# Fitting a minibinder to a DUF3293 protein

A phenylalanine stands out on the helical surface of the DUF3293 domain-containing protein from *Pseudazoarcus pumilus*, among small hydrophobic residues and several arginines. This surface is the target for a 70-residue helical minibinder. All structures and binding outcomes here are predictions, with no affinity measurements behind them.

Target: MVALHLARRTVSGPLLRLPGEVKAVVANGSAIPPQMIAAYEAAEYRIEADPPIVLRMGQMSEPLAGLMVDKNMKSAAFLTACNPHGQMLGAADNATRTAALGAELERFAPLVLPACGVDPAGRWPDEPGFLALGCPPAIIEALGRRHRQNALVLCGEDAVPRLVLLR

Starting binder: MSREERRELRERAEEITEEFLEASKDNPKIARKLSGIRDSLEESSDDSEDFPEMARAFIEYAEELAAELA

Predicted structure:
């Protein structure tokens, strides 16, 4: 997951600090910079479904709930293999990583949809990934760590996206 | 985790997966998922940093899939 825009501040100011719990988060045992966590929480997760689905952290998604009921799935997860630990890689390297993740997800998940993480403010480039439905969270978390990701997004039956920190 | 512990974990994961593959012979959907676990175990190195977590996740998933056969 790329949130590298936090290292690329706008010319006009310091790194963006989003509202919310900024207190001792850095000291809470997470190796992930708080600005990256805030960026993951502010991102849109756009799913190539028909019609398209946009997930936002903490907001129940009626289209996702409907899709999960229709397909008899009890969970969904967004995961990317791009830019491990937030370290920007070239497009070819990220494409290779994305293809590898897709193949792995297809082995385990009944349904895999192309997706991407998007900064609505345009401060960092779209980050390709996947929404995997019906794959156990333990598999999803292990794949995230295999691909050295900082975080992923899990949705249970309530179709509410929740951030999962892997570090 | 020691090299011996990693070997034991792989052997357990492979044994469980093969047992459930045999039990799933009349259920192609479940058999396909179990085959994916088997293939992933074969492609994995015991020495990789992520192996213990992945192997445990495979065991858990195989057990869930087997419960669907019952």
């Amino acid at each position: 997951m790329v949130a590298l825009h936090l290292a690329r501040r706008t010319v006009s100011g310091p790194l963006l600090r989003l509202p919310g719990e900024v207190k001792a988060v850095v000291a809470n045992g997470s190796a992930i910079p708080p600005q990256m966590i805030a960026a993951y929480e502010a991102a849109e997760y756009r799913i190539e479904a028909d019609p398209p689905i946009v997930l936002r952290m903490g907001q129940m998604s009626e289209p996702l709930a409907g899709l999960m009921v229709d397909k008899n799935m009890k969970s969904a997860a967004f995961l990317t293999a791009c830019n491990p630990h937030g370290q920007m890689l070239g497009a070819a390297d990220n494409a290779t990583r994305t293809a590898a993740l897709g193949a792995e997800l297809e082995r385990f998940a009944p349904l895999v949809l192309p997706a991407c993480g998007v900064d609505p403010a345009g401060r960092w480039p779209d980050e390709p990934g996947f929404l995997a439905l019906g794959c156990p969270p333990a598999i999803i978390e292990a794949l995230g760590r295999r691909h050295r990701q900082n975080a992923l997004v899990l949705c249970g039956e309530d179709a509410v996206p929740r951030l999962v920190l892997l570090r | 985790m020691s090299r011996e512990e990693r070997r034991e974990l792989r052997e357990r994961a492979e044994e469980i997966t093969e047992e459930f593959l045999e039990a799933s012979k009349d259920n192609p959907k479940i058999a396909r998922k179990l085959s994916g676990i088997r293939d992933s175990l074969e492609e994995s190195s015991d020495d990789s940093e992520d192996f213990p977590e992945m192997a445990r996740a495979f065991i858990e998933y195989a057990e869930e899939l087997a419960a669907e056969l019952a």

Residues numbered above 100 belong to the target, and the rest to the binder. At the start, Ile37 and Ser40 on binder helix 2 and Phe58 and Tyr61 on helix 3 surround that phenylalanine, Phe108. Each round mutates the best design so far and is compared with it.

## Helix 3 and the arginine rim

Round 1 combines E43D, S44D, E53R and A57G, and predicted affinity falls sharply. No reliable pose emerges. Glu43 and Glu53 originally form salt bridges with Arg107 and Arg145, Ala57 rests on Ala138 and Ile139, and loop residue Ser44 grazes Arg146. An arginine facing Arg145 may be repelled, and glycine may loosen helix 3.

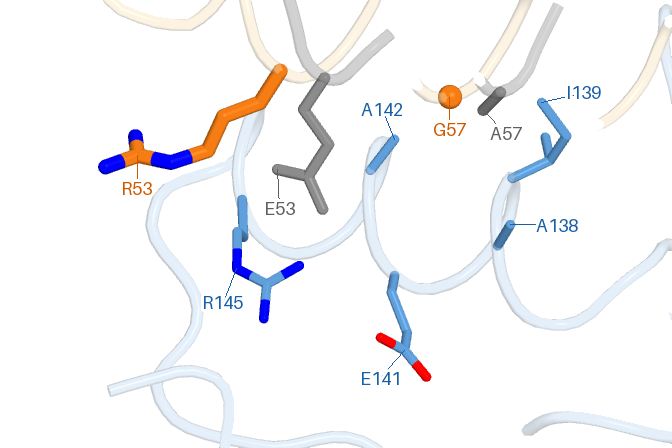
E53R and A57G near Ala138, Ile139, Ala142 and Arg145, with old side chains gray, new ones orange and target residues blue. Dashes in these pictures mark polar contacts in a single prediction; some don't hold up in repeat predictions, and the text doesn't count them.

Round 2, with E49S and E53S, is predicted to bind more weakly. Glu49, in the loop before helix 3, gives up its salt bridge to Arg148, and Ser53 hardly reaches Ala142 or Arg145. Serine probably lacks both the length and the charge for this rim.

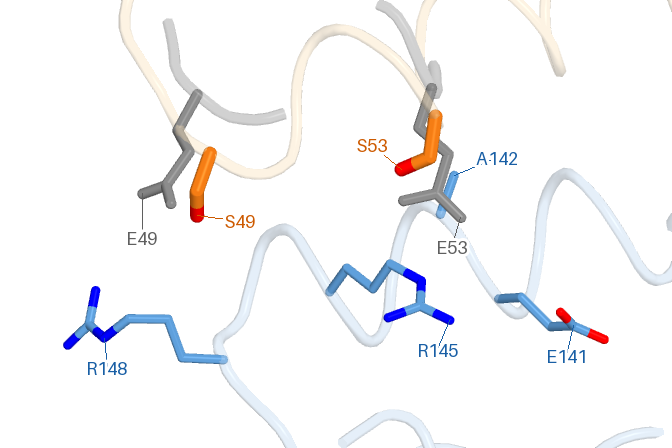
E53S and E49S beside Ala142, Arg145 and Arg148.

In round 3, D50W, M54Q and Y61M make the modelled interaction much weaker. The binder cannot be placed with confidence. These helix 3 mutations remove the acid paired with Arg146, put a polar amide where methionine covers Ala142 and Leu143, and take away the ring against Phe108, Pro136 and Ile139. Any of them could be responsible.

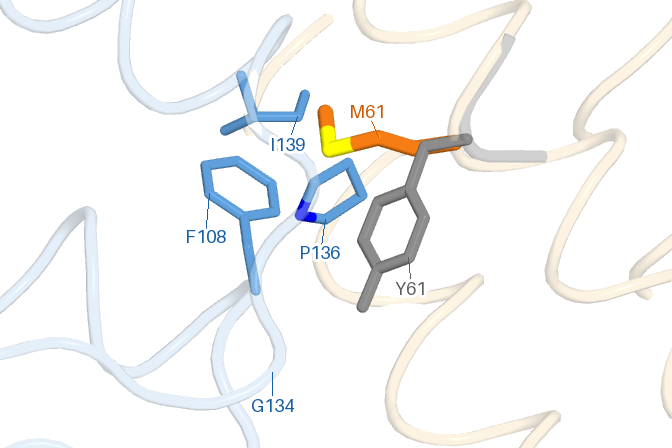
Y61M, overlaid on the earlier pose, with Phe108, Pro136 and Ile139.

Round 4 tries E49L and E53Q, which are expected to reduce affinity. Leu49 finds no lasting partner. Gln53 still lies against Arg145 and hydrogen-bonds to it, but the salt bridges at both positions are gone, suggesting that charge matters as well as reach.

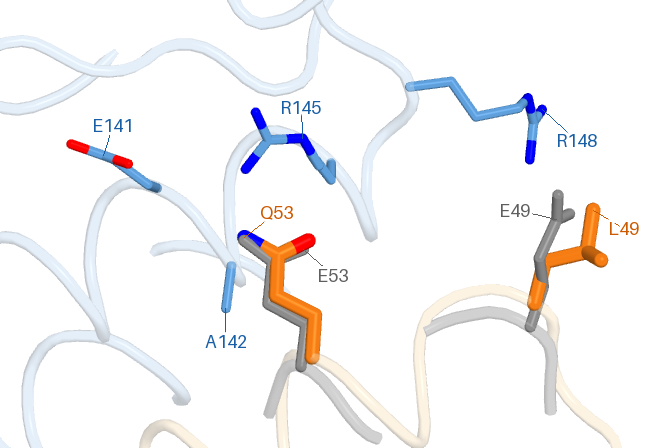
E53Q and E49L near Ala142, Arg145 and Arg148.

## Helix 2 and neighboring contacts

Round 5 brings D39K, S40Q and E68Q, and predicted binding is essentially unchanged. Lys39 leans on Arg107, which aspartate only brushed. Gln40 keeps serine's contacts and adds a hydrogen bond to Glu104, while residue 68 stays off the interface. Losing the Ile37 contact with Phe108 and the Asp50 salt bridge may offset these gains. The mutations are not kept.

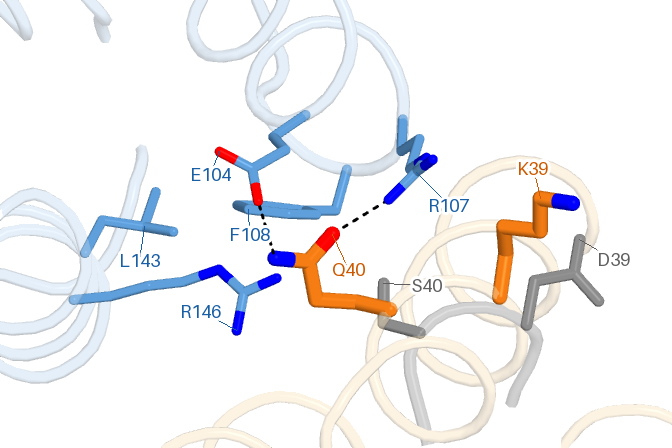
S40Q and D39K with Glu104, Arg107 and Phe108.

With D50N, E53M, Y61F and E64L in round 6, predicted affinity drops steeply. The pose becomes uncertain. The acids paired with Arg146 and Arg145 disappear together, as does the Tyr61 hydroxyl that bonds to the Phe108 backbone. Glu64 only skimmed Pro136. The mutations' separate effects cannot be untangled.

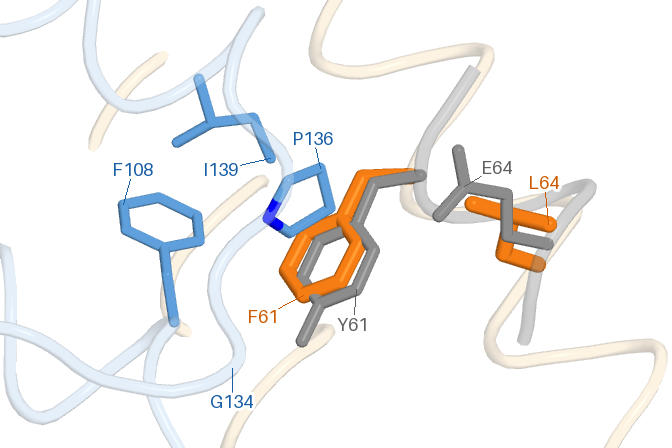
Y61F and E64L near Phe108, Pro136 and Ile139.

Round 7 introduces K33M, I37Q and E49Y, and predicted binding is far weaker. Met33 extends lysine's contact with Pro110 to Phe108 and Pro136, Gln37 stays on Phe108, and Tyr49 trades the Arg148 salt bridge for packing and hydrogen bonds to the Arg145 and Arg146 backbone. Tyr61 slips off Phe108 and Ser40 loses its bond to Arg107, though the contacts do not fully explain so large a fall.

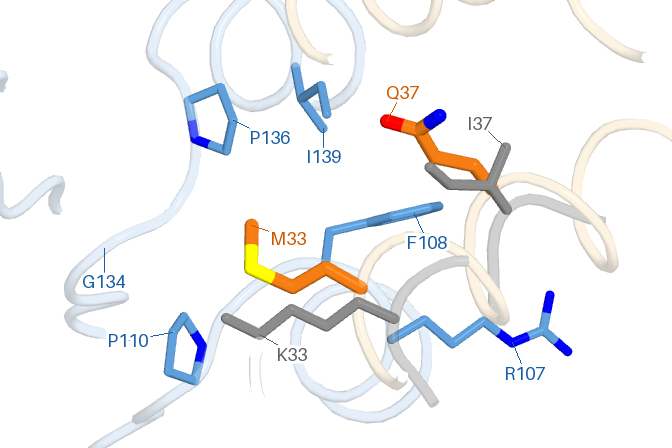
K33M and I37Q beside Phe108, Pro110 and Pro136.

Round 8 makes D39N, E43N, E49H and E60K, and the modelled interaction gets much weaker. No dependable pose is found. Asp39 and Glu60 were marginal contacts, but Glu43 and Glu49 paired with Arg107 and Arg148. Stripping so much negative charge probably suits this arginine-rich surface poorly.

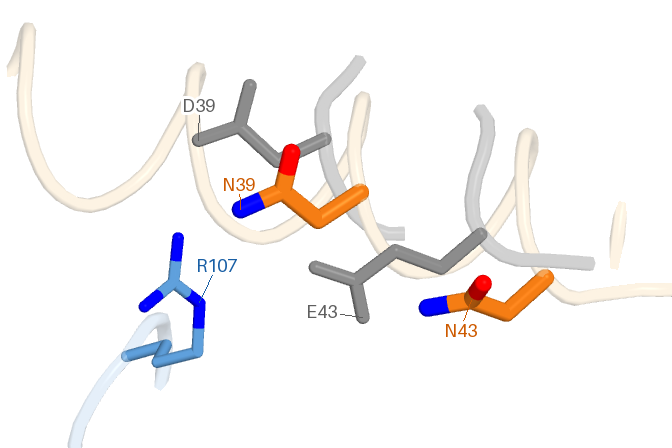
E43N and D39N next to Arg107.

## Around Phe108

Round 9 pairs D39K with F58L, and the variant is predicted to bind more tightly. Lys39 again lies along Arg107, and Leu58 keeps phenylalanine's contacts with Phe108 and Ile139. Ser44 gains a hydrogen bond to Arg146, while Ser40 and Tyr61 lose theirs. The smaller leucine may let the helices settle differently, but neither mutation is tested alone. Both carry forward.

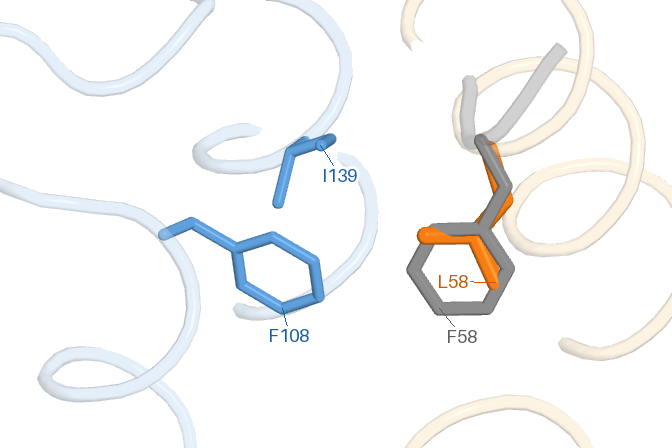
F58L against Phe108 and Ile139.

In round 10, E43F, E53N and E60L are expected to reduce affinity greatly. The binder's placement is no longer clear. As in round 1, both glutamates that bridge to Arg107 and Arg145 are replaced, a likelier cause than the change at Glu60, which scarcely meets Ala138.

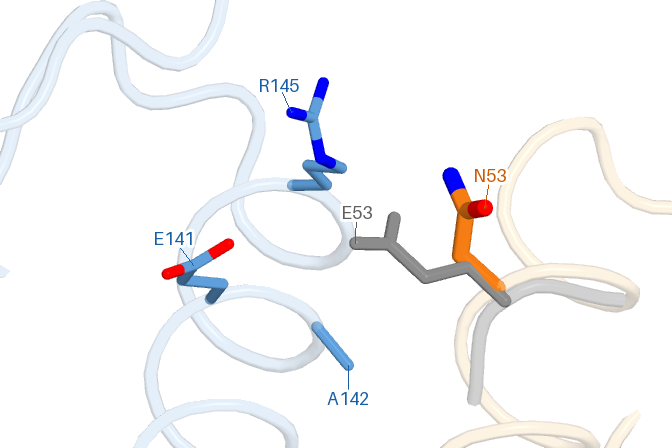
E53N near Glu141, Ala142 and Arg145.

Round 11 applies F20Y, A23E, K33Y and E68Q, and predicted affinity rises. Lys33 has no stable contact by this stage, whereas Tyr33 sets its ring against Phe108. Arg32 and Tyr61 gain hydrogen bonds to the target backbone, and Leu58 leaves Ile139. Aromatic packing is a plausible explanation, although the other mutations, on helices 1 and 3 away from the target, could act indirectly. All four are kept.

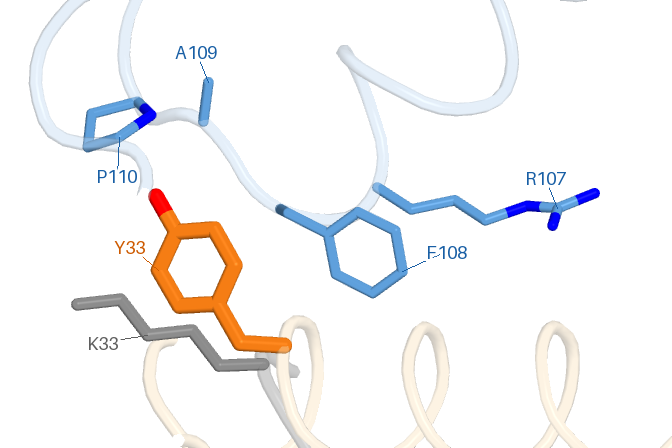
K33Y beside Arg107, Phe108 and Pro110.

Round 12 tests I37Y, E43A and Y61I, and predicted binding is much weaker. The model settles on no trustworthy pose. Tyrosine may be too bulky for Ile37's place on Phe108, alanine cannot pair with Arg107, and isoleucine may cover the hydrophobic patch less well than Tyr61's ring.

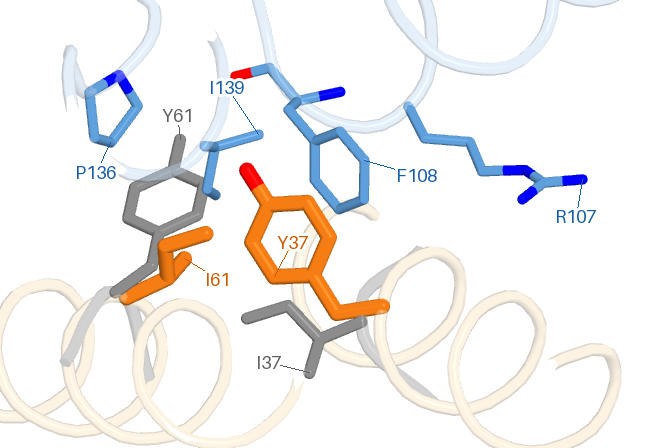
Y61I and I37Y, superposed on the earlier pose, around Phe108, Pro136 and Ile139.

With Y33D and K39D in round 13, the modelled interaction gets weaker. Asp33 loses touch with Phe108, and Asp39 hardly meets Arg107 despite its complementary charge. Arg32 and Ile37 also lose their contacts. Longer side chains seem to serve this face of helix 2 better.

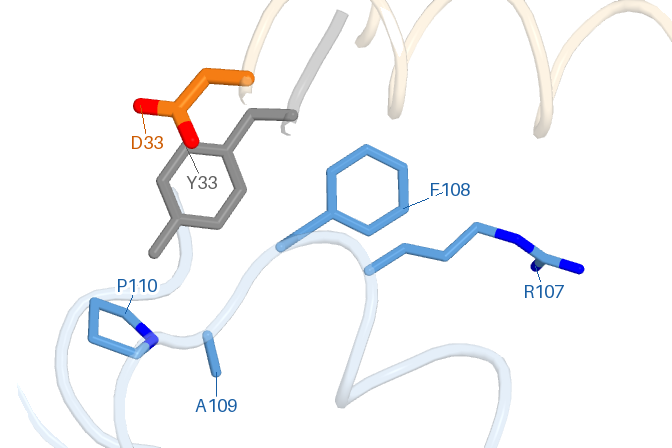
Y33D near Arg107, Phe108 and Pro110.

Round 14, combining A57W and Y61L, is predicted to bind far more weakly. Its pose is unresolved. Tryptophan probably crowds the spot where alanine meets Ala138 and Ile139, and leucine lacks the flat ring that spanned Phe108, Pro136 and Ile139.

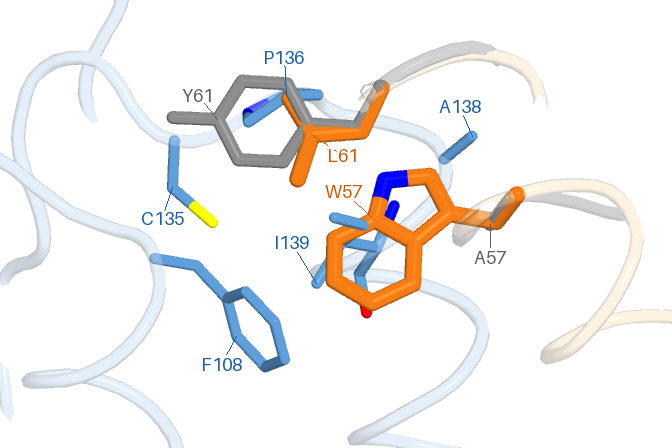
Y61L and A57W, laid onto the earlier pose, with Phe108, Pro136, Ala138 and Ile139.

Round 15 makes E19K, S40M and Y61F, which are expected to enhance affinity. Met40 reaches Glu104 as well as Phe108, though Ile37 loses contact. Phe61 retains tyrosine's packing without the hydrogen bond, and Lys19 on helix 1 stays clear of the target. The hydroxyl thus appears dispensable here, which points to the other mutations in round 6. All three carry forward.

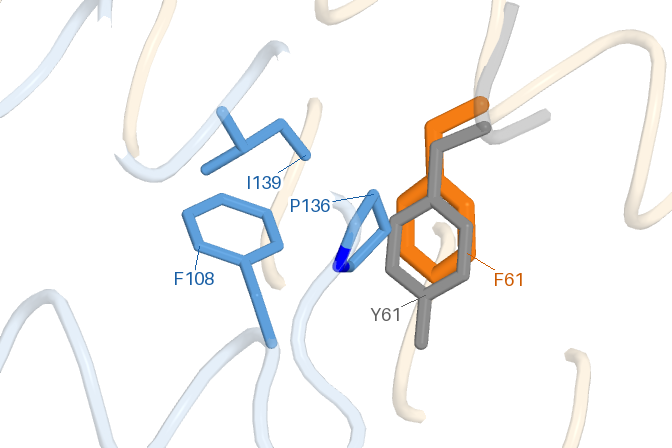
Y61F against Phe108, Pro136 and Ile139.

In round 16, E53Y and M54S cause a large fall in predicted affinity. Tyr53 rests on Arg145 without a salt bridge, and Ser54 leaves Leu143 and only grazes Ala142. Asp50 also loses its bridge to Arg146. The cost probably reflects both lost charge pairing and poorer hydrophobic cover.

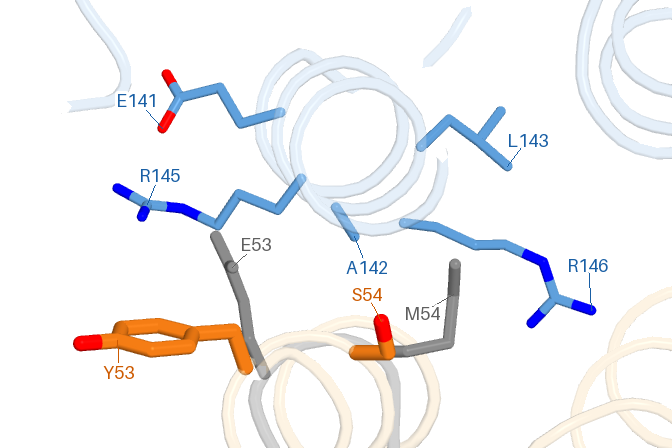
E53Y and M54S near Ala142, Leu143, Arg145 and Arg146.

## The interface as a whole

The best design overall comes from round 15. It carries E19K, F20Y, A23E, K33Y, D39K, S40M, F58L, Y61F and E68Q, has a confidently modelled interface, and is predicted to bind far more tightly than the start.

Final binder: MSREERRELRERAEEITEKYLEESKDNPKIARYLSGIRKMLEESSDDSEDFPEMARALIEFAEELAAQLA

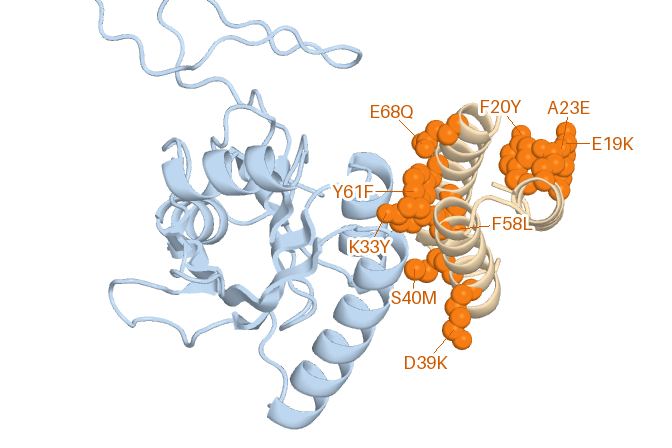
The final complex, with the target pale blue, the binder pale orange and side chains that differ from the start as orange spheres.

Because mutations always come in groups, lessons about single positions are inferences. The predictions favor enclosing Phe108 with aromatic rings at binder positions 33 and 61 and hydrophobic side chains at 40 and 58. They favor a small alanine at 57 against Ala138 and Ile139, and methionine at 54 over Ala142 and Leu143.

At the rim, they favor keeping Glu43, Asp50 and Glu53 opposite Arg107, Arg146 and Arg145, with Lys39 alongside Arg107. Glu49 also seems worth keeping, although its salt bridge is absent from the final model. The changes to avoid, on these predictions, are replacing those acids, making 54 polar, putting glycine or a bulky residue at 57, and removing the ring at 61.